# Side-chain edits in a minibinder against an Exiguobacterium UspA protein

The target was a UspA (universal stress protein A) domain-containing protein from Exiguobacterium. Its site comprised a largely hydrophobic C-terminal strand and the neighbouring strands, helices and loops.

Target sequence: MGKVFLAADGSAHSKRALEKAIQLAKASDASIDIVHVVSAKESKEAALNSTGKIDLETKRQQMLQPLFDQIVAAGLEYEYIELRGEPDIELVKYANHQPYEYVVVGSRGLNTFQEFVLGSVSHKLAKRALAPVIIVK

Starting minibinder, 74 residues: RRVDAHAELRRVGGGRRAEITLRVVTEADPDDPPDVLWVLDARDVDDALRDMRRVVRALYDPVPVVVTEEHFDN

Co-folded model of the target and the binder:
Amino acid sequence: MGKVFLAADGSAHSKRALEKAIQLAKASDASIDIVHVVSAKESKEAALNSTGKIDLETKRQQMLQPLFDQIVAAGLEYEYIELRGEPDIELVKYANHQPYEYVVVGSRGLNTFQEFVLGSVSHKLAKRALAPVIIVK
Amino acid sequence: RRVDAHAELRRVGGGRRAEITLRVVTEADPDDPPDVLWVLDARDVDDALRDMRRVVRALYDPVPVVVTEEHFDN
Repeated sequence: MGKVFLAADGSAHSKRALEKAIQLAKASDASIDIVHVVSAKESKEAALNSTGKIDLETKRQQMLQPLFDQIVAAGLEYEYIELRGEPDIELVKYANHQPYEYVVVGSRGLNTFQEFVLGSVSHKLAKRALAPVIIVK
Repeated sequence: RRVDAHAELRRVGGGRRAEITLRVVTEADPDDPPDVLWVLDARDVDDALRDMRRVVRALYDPVPVVVTEEHFDN
């Protein structure tokens, strides 16, 4: 059974990217790895704050739970992977640690000229990931 | 109604690999941005294109997909 990599942050871009990841996973008879990176700044602030780590993790779970529910509703298996560090570095490392069928990532949307706006994450994945990279508008 | 997929292929690494960019457009307006941008570095170009065609057609079934290719010598 293969795997599809989805870079997720709970935004509308991630939700549209998930829709394509589900279609790809069904077409490939694959499960989905949902991968989220907590930035070093966010992790440091949570560690230093008395309300910090558990509350932040709960908020992330609530934000991402609709994505998990959608995968289950589609009849697919998934794993949630939480990484810590710089998103563009950690996502590329994880995307290349095993052979994924596809790497799926949302774009940042369109600029005023109706052009795809690639963030640092989607740009780095497109250049460095070994698997095919699907960038979803 | 149809889906247009345009693949651009550029040979890299002394011709040992190809960078394939597939732009998939689901709207009739040619100025609309693509629905999906698919990027791949491929060593076996024919196999990669075959897989892309299969997957794109599955993604949009039953809507017809027209695939065009453009090859660049670099």

Every structure and binding outcome described here was predicted computationally rather than measured.

In the starting design, the binder's third strand paired with the target, with backbone hydrogen bonds from Asp35, Leu37 and Val39 to target Lys137, Ile135 and Val133, respectively. The binder's first helix lay against target Gln23, Leu24 and Tyr102. All edits were in the binder, and each variant was compared with the current lead, initially the starting design.

## W38G

The third-strand edit W38G was expected to give a weaker binder. Trp38 had packed against target Tyr102, Pro132 and Ile134, whereas the variant could not be placed confidently. Glycine removes that nonpolar surface and favours strands poorly, and either effect may have contributed.

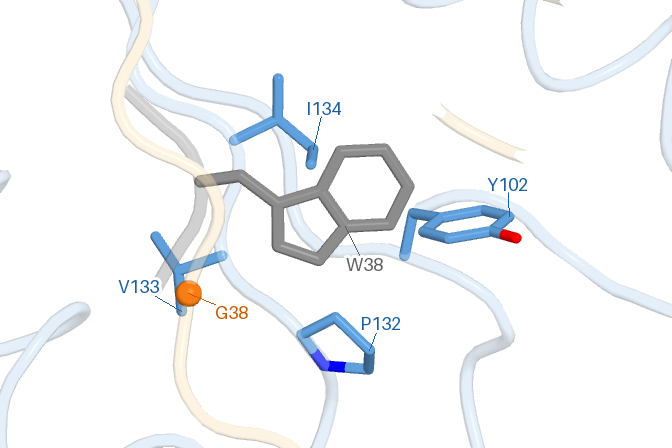
W38G overlaid on the earlier pose, with the old side chain in gray, the new residue in orange and target Tyr102, Pro132, Val133 and Ile134 in blue. Dashes in these pictures mark polar contacts in a single prediction; some don't hold up in repeat predictions, and the text doesn't count them.

## L59T

A weaker binder was predicted for L59T, in the first helix. Leu59 had rested on target Gln23 and Leu24, its backbone hydrogen-bonded to the former. No reliable pose emerged for the variant, but the shorter, more polar threonine probably covered this patch less well.

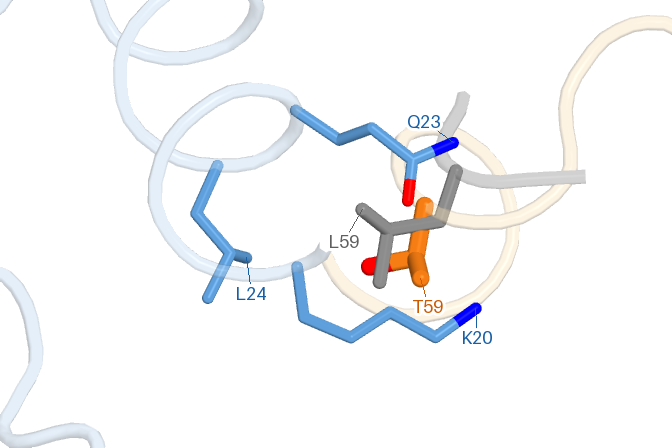
L59T overlaid on the earlier pose, with target Lys20, Gln23 and Leu24.

## D51Y

With D51Y, also in the first helix, the design was expected to bind more weakly. Asp51 had hydrogen-bonded to target Tyr102. The edit replaced its small carboxylate with a bulky phenol, but the variant's placement was too uncertain to establish a cause.

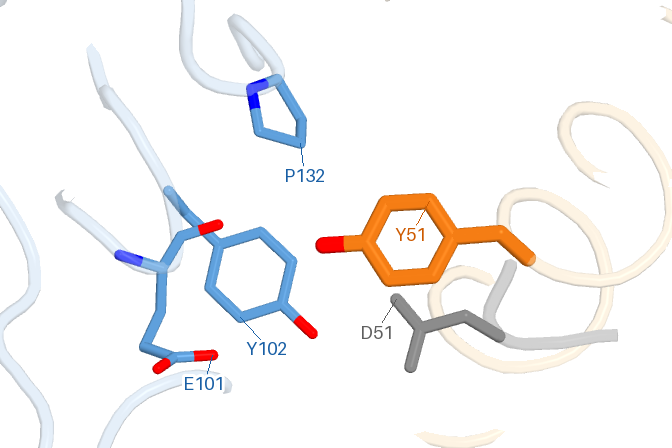
D51Y with target Glu101, Tyr102 and Pro132.

## D51F

D51F left predicted binding about the same, and the starting design remained the current lead. The pose was again uncertain. Since the phenylalanine side chain cannot reproduce the hydrogen bond to target Tyr102, that bond appeared dispensable.

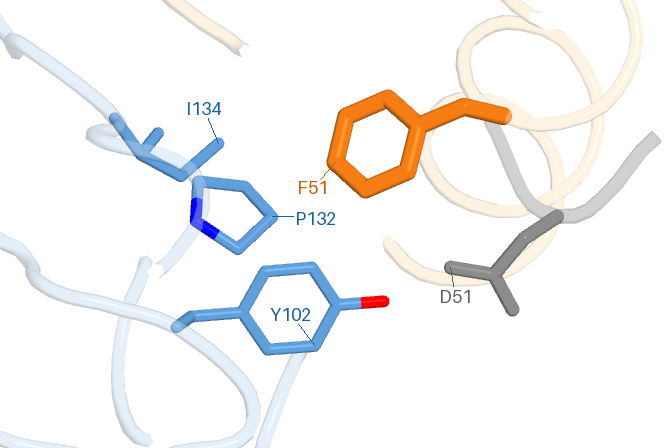
D51F with target Tyr102, Pro132 and Ile134.

## V55E

The helix variant V55E was expected to be a weaker binder. Val55 had packed against target Tyr102, and no dependable pose was found with glutamate. Burying a charge against an aromatic ring would plausibly carry a desolvation cost.

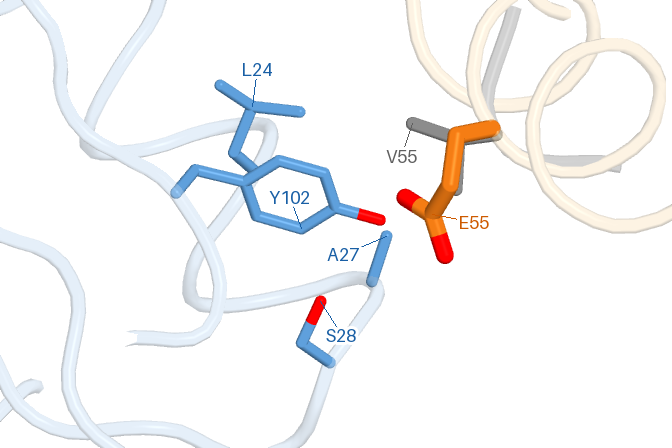
V55E overlaid on the earlier pose, with target Leu24, Ala27, Ser28 and Tyr102.

## D41T and D51Q

Together, D41T in the third strand and D51Q in the first helix were expected to make a stronger binder, and both were carried forward. Position 41 had no stable target contact before or after, and Gln51 gave up the hydrogen bond to target Tyr102. Elsewhere, binder Pro34 gained packing on target Gln114, and binder Leu59 on target Lys20. Removing two negative charges may have helped the binder settle, but neither edit could be credited alone.

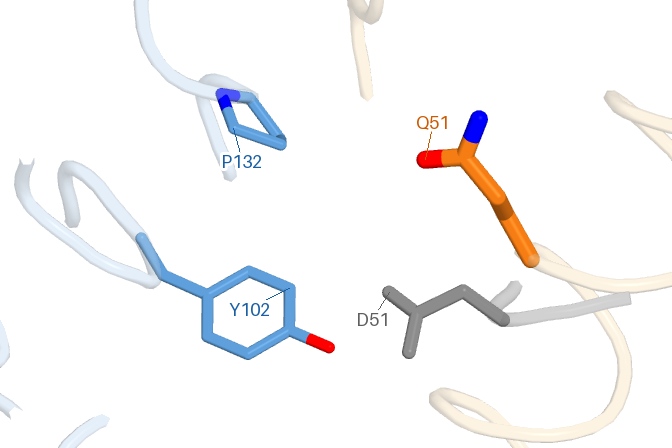
D51Q with target Tyr102 and Pro132.

## W38L

W38L was expected to yield a far stronger binder and became the current lead. Leucine packed on target Ile134, as tryptophan had. Around it, binder Val36 and Val55 gained contact with target Ile134, and binder Val39 with target Ala126. The smaller aliphatic side chain probably let strand and helix sit closer to the target.

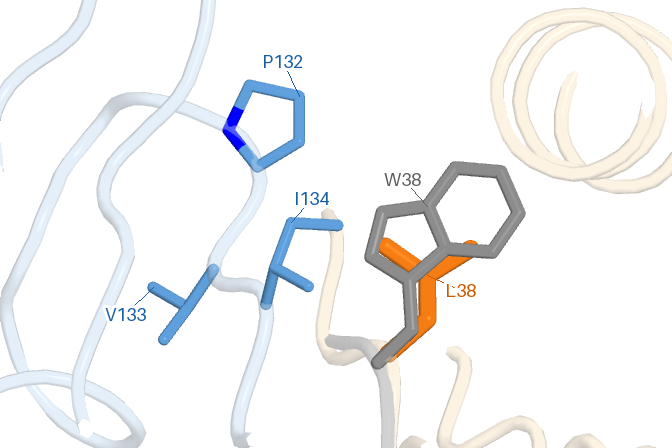
W38L with target Pro132, Val133 and Ile134.

## L38E

At the same position, L38E was predicted to weaken binding greatly. Glu38 contacted target Ile135 instead of Ile134. Binder Val36 also lost target Ile134, and binder Pro34 lost target Gln114 and Phe116. A carboxylate seemed poorly suited to this hydrophobic stretch.

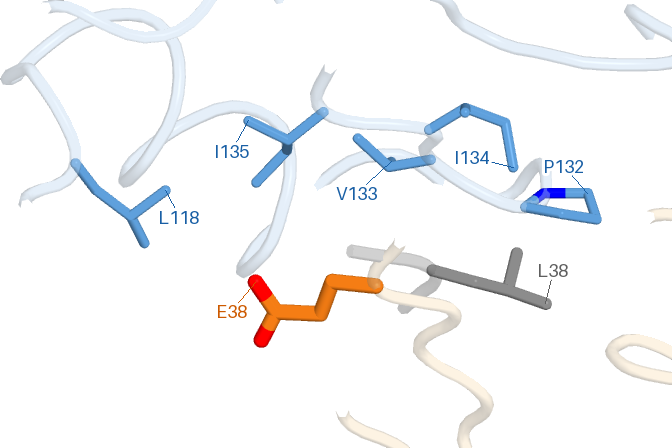
L38E with target Leu118, Pro132, Val133, Ile134 and Ile135.

## P33Q and L59I

Combining the loop edit P33Q with the helix edit L59I was expected to give a weaker binder. Pro33 had grazed target Leu110, Gln114 and Lys137, whereas Gln33 hydrogen-bonded to target Lys20. Ile59 added a backbone hydrogen bond to target Lys20 but stopped packing on target Gln23, and binder Val36 lost target Ile134. A looser loop or β-branching in the helix may have outweighed the new bonds.

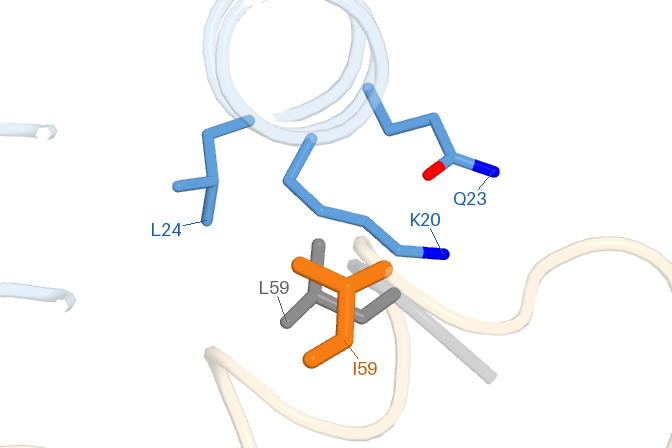
L59I with target Lys20, Gln23 and Leu24.

## A58S

Little change in binding was expected from the helix edit A58S, which was not kept. Ala58 had packed on target Leu24, while the more polar serine only brushed target Gln23, Leu24 and Ala27. Binder Pro33 gained target Leu110, perhaps offsetting losses that included the salt bridge from binder Asp35 to target Lys20.

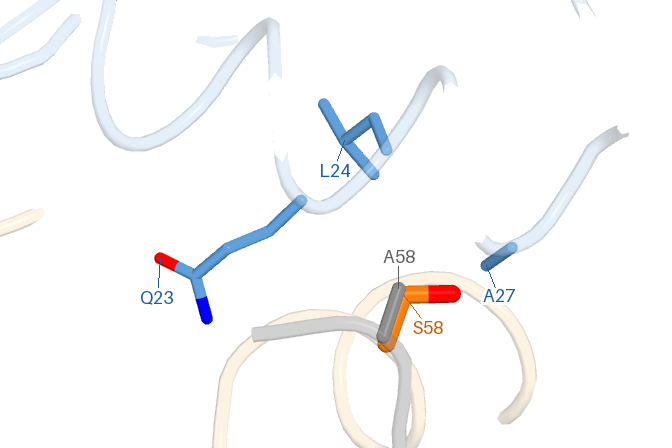
A58S with target Gln23, Leu24 and Ala27.

## L38Y

The strand variant L38Y was expected to be a much weaker binder. Tyrosine retained target Ile134 and added Pro132, but binder Pro34, Asp35 and Val36 lost their respective contacts with target Gln114, Lys20 and Ile134. As with tryptophan, a large ring may have kept neighbouring residues from seating closely.

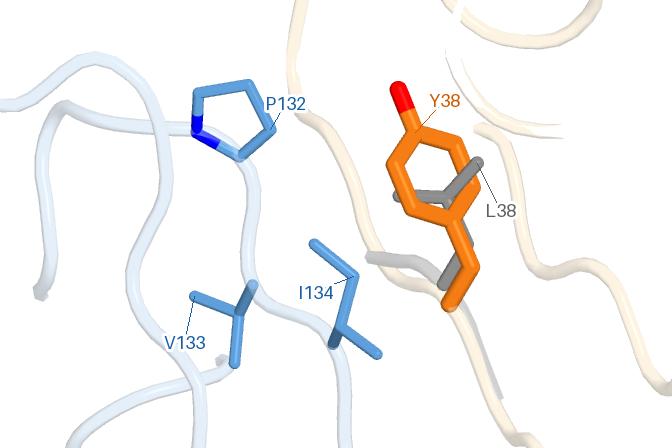
L38Y with target Pro132, Val133 and Ile134.

## D32P

A stronger binder was expected from D32P, in the loop before the third strand, and the edit joined the current lead. Both residues only skimmed target Gln114, and binder Leu38 loosened its contact with target Ile134, so contacts did not explain the gain. Proline may have stiffened the approach to the strand.

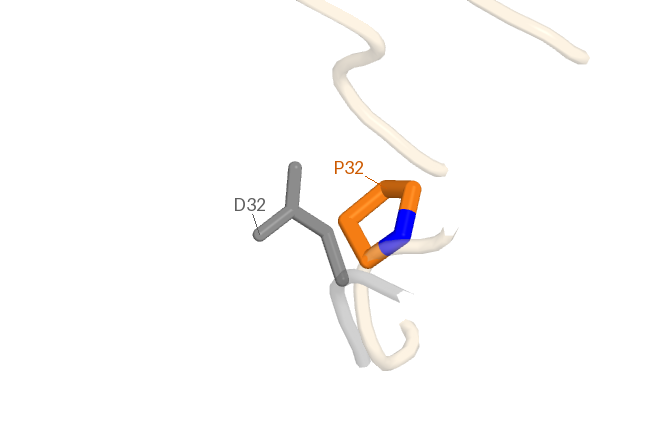
D32P, with no target residue near enough to be drawn.

## D35L

Predicted binding was essentially unchanged by D35L, early in the third strand, and the edit was not retained. Leucine preserved the backbone hydrogen bond to target Lys137 but could not form the salt bridge to target Lys20. Nearby packing showed both gains and losses. The charge pair therefore appeared nonessential.

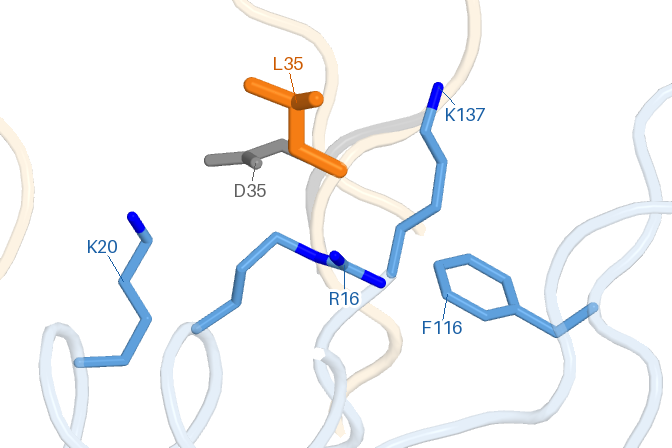
D35L with target Arg16, Lys20, Phe116 and Lys137.

## Y60R

Y60R, in the first helix, was expected to produce a far weaker binder. Tyr60 had made only glancing contact with target Lys20, Arg60 made no persistent contact, and binder Val36 lost target Ile134. These small changes did not account for the effect. Repulsion from the lysine or disturbance of the binder's fold were possible causes.

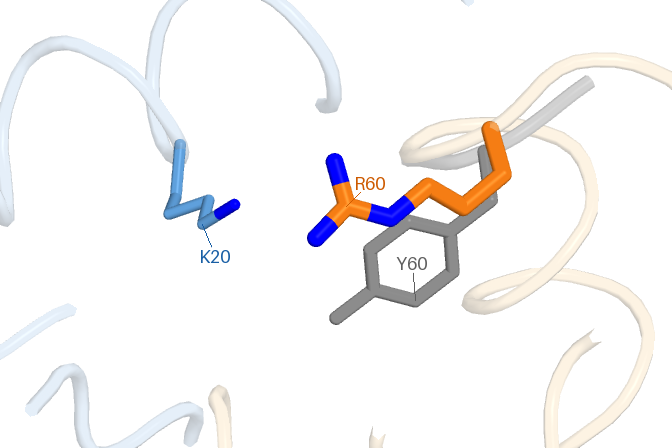
Y60R with target Lys20.

## T21Y

The second-strand variant T21Y was predicted to bind about as well as the current lead and was set aside. Tyrosine packed on target Phe116, which threonine had scarcely reached, and binder Pro33 and Leu38 gained target Leu110 and Ile134, respectively. Extra aromatic contact here apparently added little.

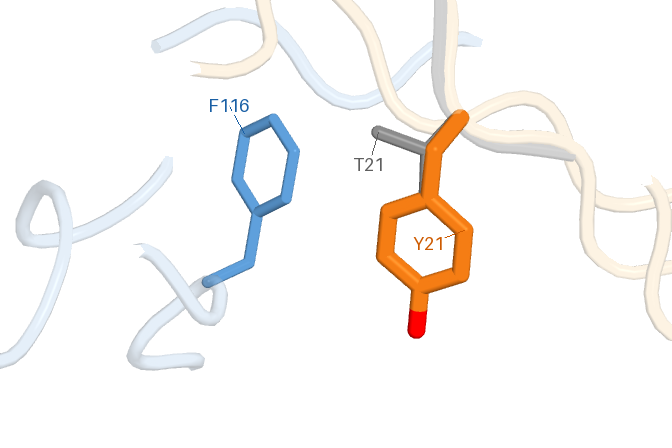
T21Y with target Phe116.

## R23S and L59W

R23S in the second strand and L59W in the first helix were jointly expected to make a much weaker binder. Binder Ser23 lost the arginine's faint contact with target Gln114. Trp59 covered target Lys20, Gln23 and Leu24 and also reached Ile134, which binder Val36 no longer packed against. The salt bridge from binder Asp35 moved from target Lys20 to Lys137. The indole may have displaced the strand, although the edits were not tested separately.

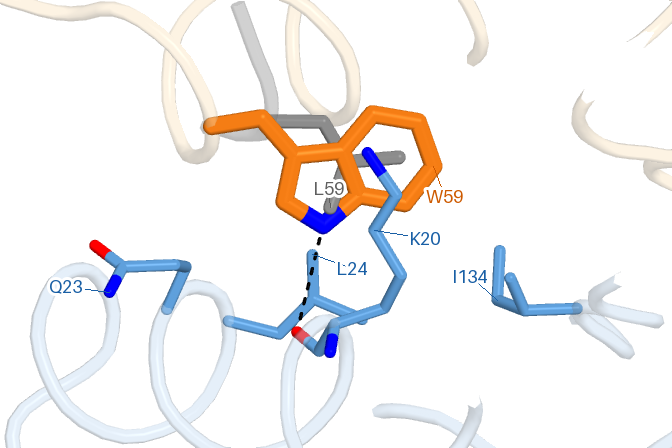
L59W with target Lys20, Gln23, Leu24 and Ile134.

## Q51F

The helix edit Q51F made no appreciable difference to expected binding, so glutamine stayed. Gln51 had lightly touched target Pro132, whereas Phe51 packed on both Pro132 and Tyr102. Binder Val55 lost target Tyr102, suggesting that one hydrophobic contact had replaced another.

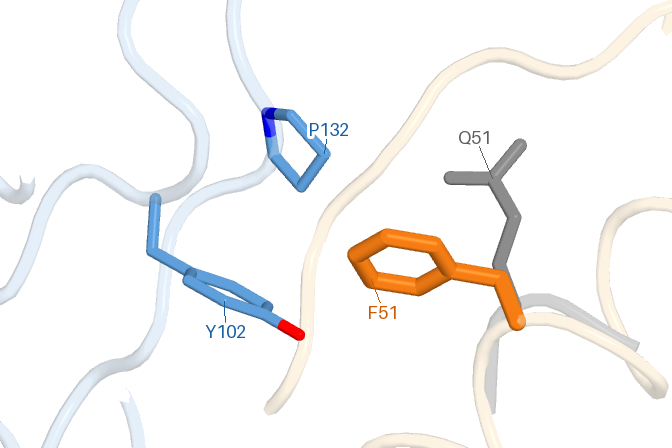
Q51F with target Tyr102 and Pro132.

## L37Y and A58F

With L37Y in the third strand and A58F in the first helix, predicted binding stayed level, and neither was adopted. Tyr37 kept leucine's packing on target Phe116 and Ile135 and its backbone pairing. Phe58 extended beyond target Leu24 to Ala27, Ser28 and Tyr102. Both rings seemed to be accommodated without net benefit.

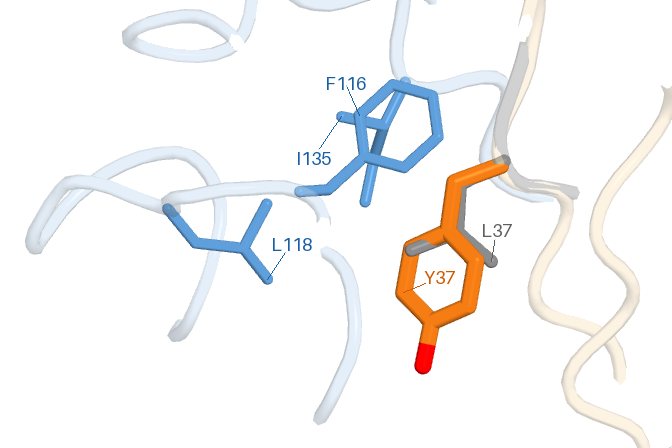
L37Y with target Phe116, Leu118 and Ile135.

## L38V

L38V was expected to be neither a stronger nor a weaker binder, and leucine was retained. Valine packed on target Ile134, which Leu38 only grazed in the current lead, while binder Val36 lost that contact. A compact aliphatic residue again appeared to suit this strand position.

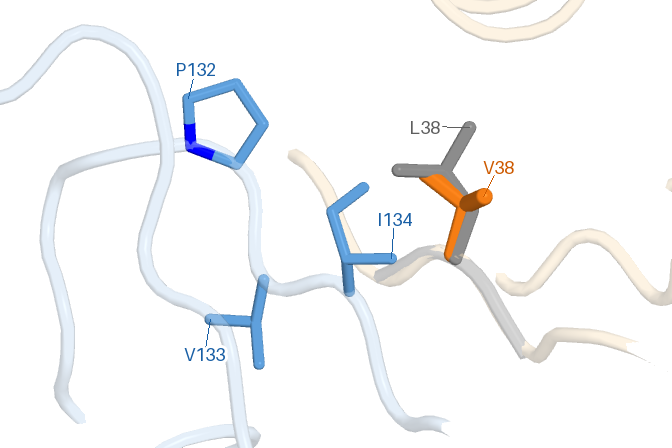
L38V with target Pro132, Val133 and Ile134.

## Final design and preferences of the target

The best design carried D32P, W38L, D41T and D51Q and was expected to be a far stronger binder than the starting design.

Final sequence: RRVDAHAELRRVGGGRRAEITLRVVTEADPDPPPDVLLVLTARDVDDALRQMRRVVRALYDPVPVVVTEEHFDN

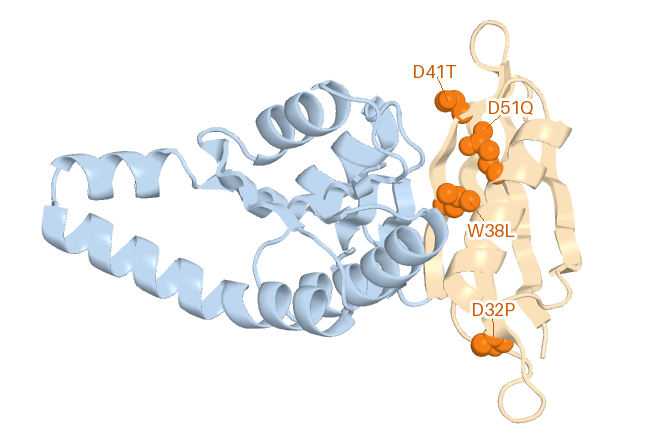
The final complex, with the target in pale blue, the binder in pale orange and side chains that differ from the start as orange spheres.

The confidently predicted interface centred on backbone pairing of binder Asp35, Leu37 and Val39 with target Lys137, Ile135 and Val133. Nonpolar binder side chains surrounded it: Pro34 on target Leu110, Gln114 and Phe116, Val36 on target Lys20 and Ile134, Leu37 on target Phe116 and Ile135, Val39 on target Ala126, and Leu40 on target Pro132. From the binder's helix, Val55 covered target Tyr102 and Ile134, while Ala58 and Leu59 met the target helix around Leu24. Binder Arg17 hydrogen-bonded to the backbone of target Ala126.

The predictions favoured a binder that kept this pairing, with leucine or valine at position 38, valine at 55, leucine at 59, tyrosine at 60 and proline at 32. They also favoured neutral Thr41 and Gln51, taken together, over two aspartates. Added aromatic rings at 21, at 37 with 58, or at 51 brought no predicted gain. The changes to avoid, by these predictions, were glycine, glutamate or a large aromatic at 38, glutamate at 55, threonine at 59 and arginine at 60. Isoleucine and tryptophan at 59 were also disfavoured, though each was examined only alongside a second edit.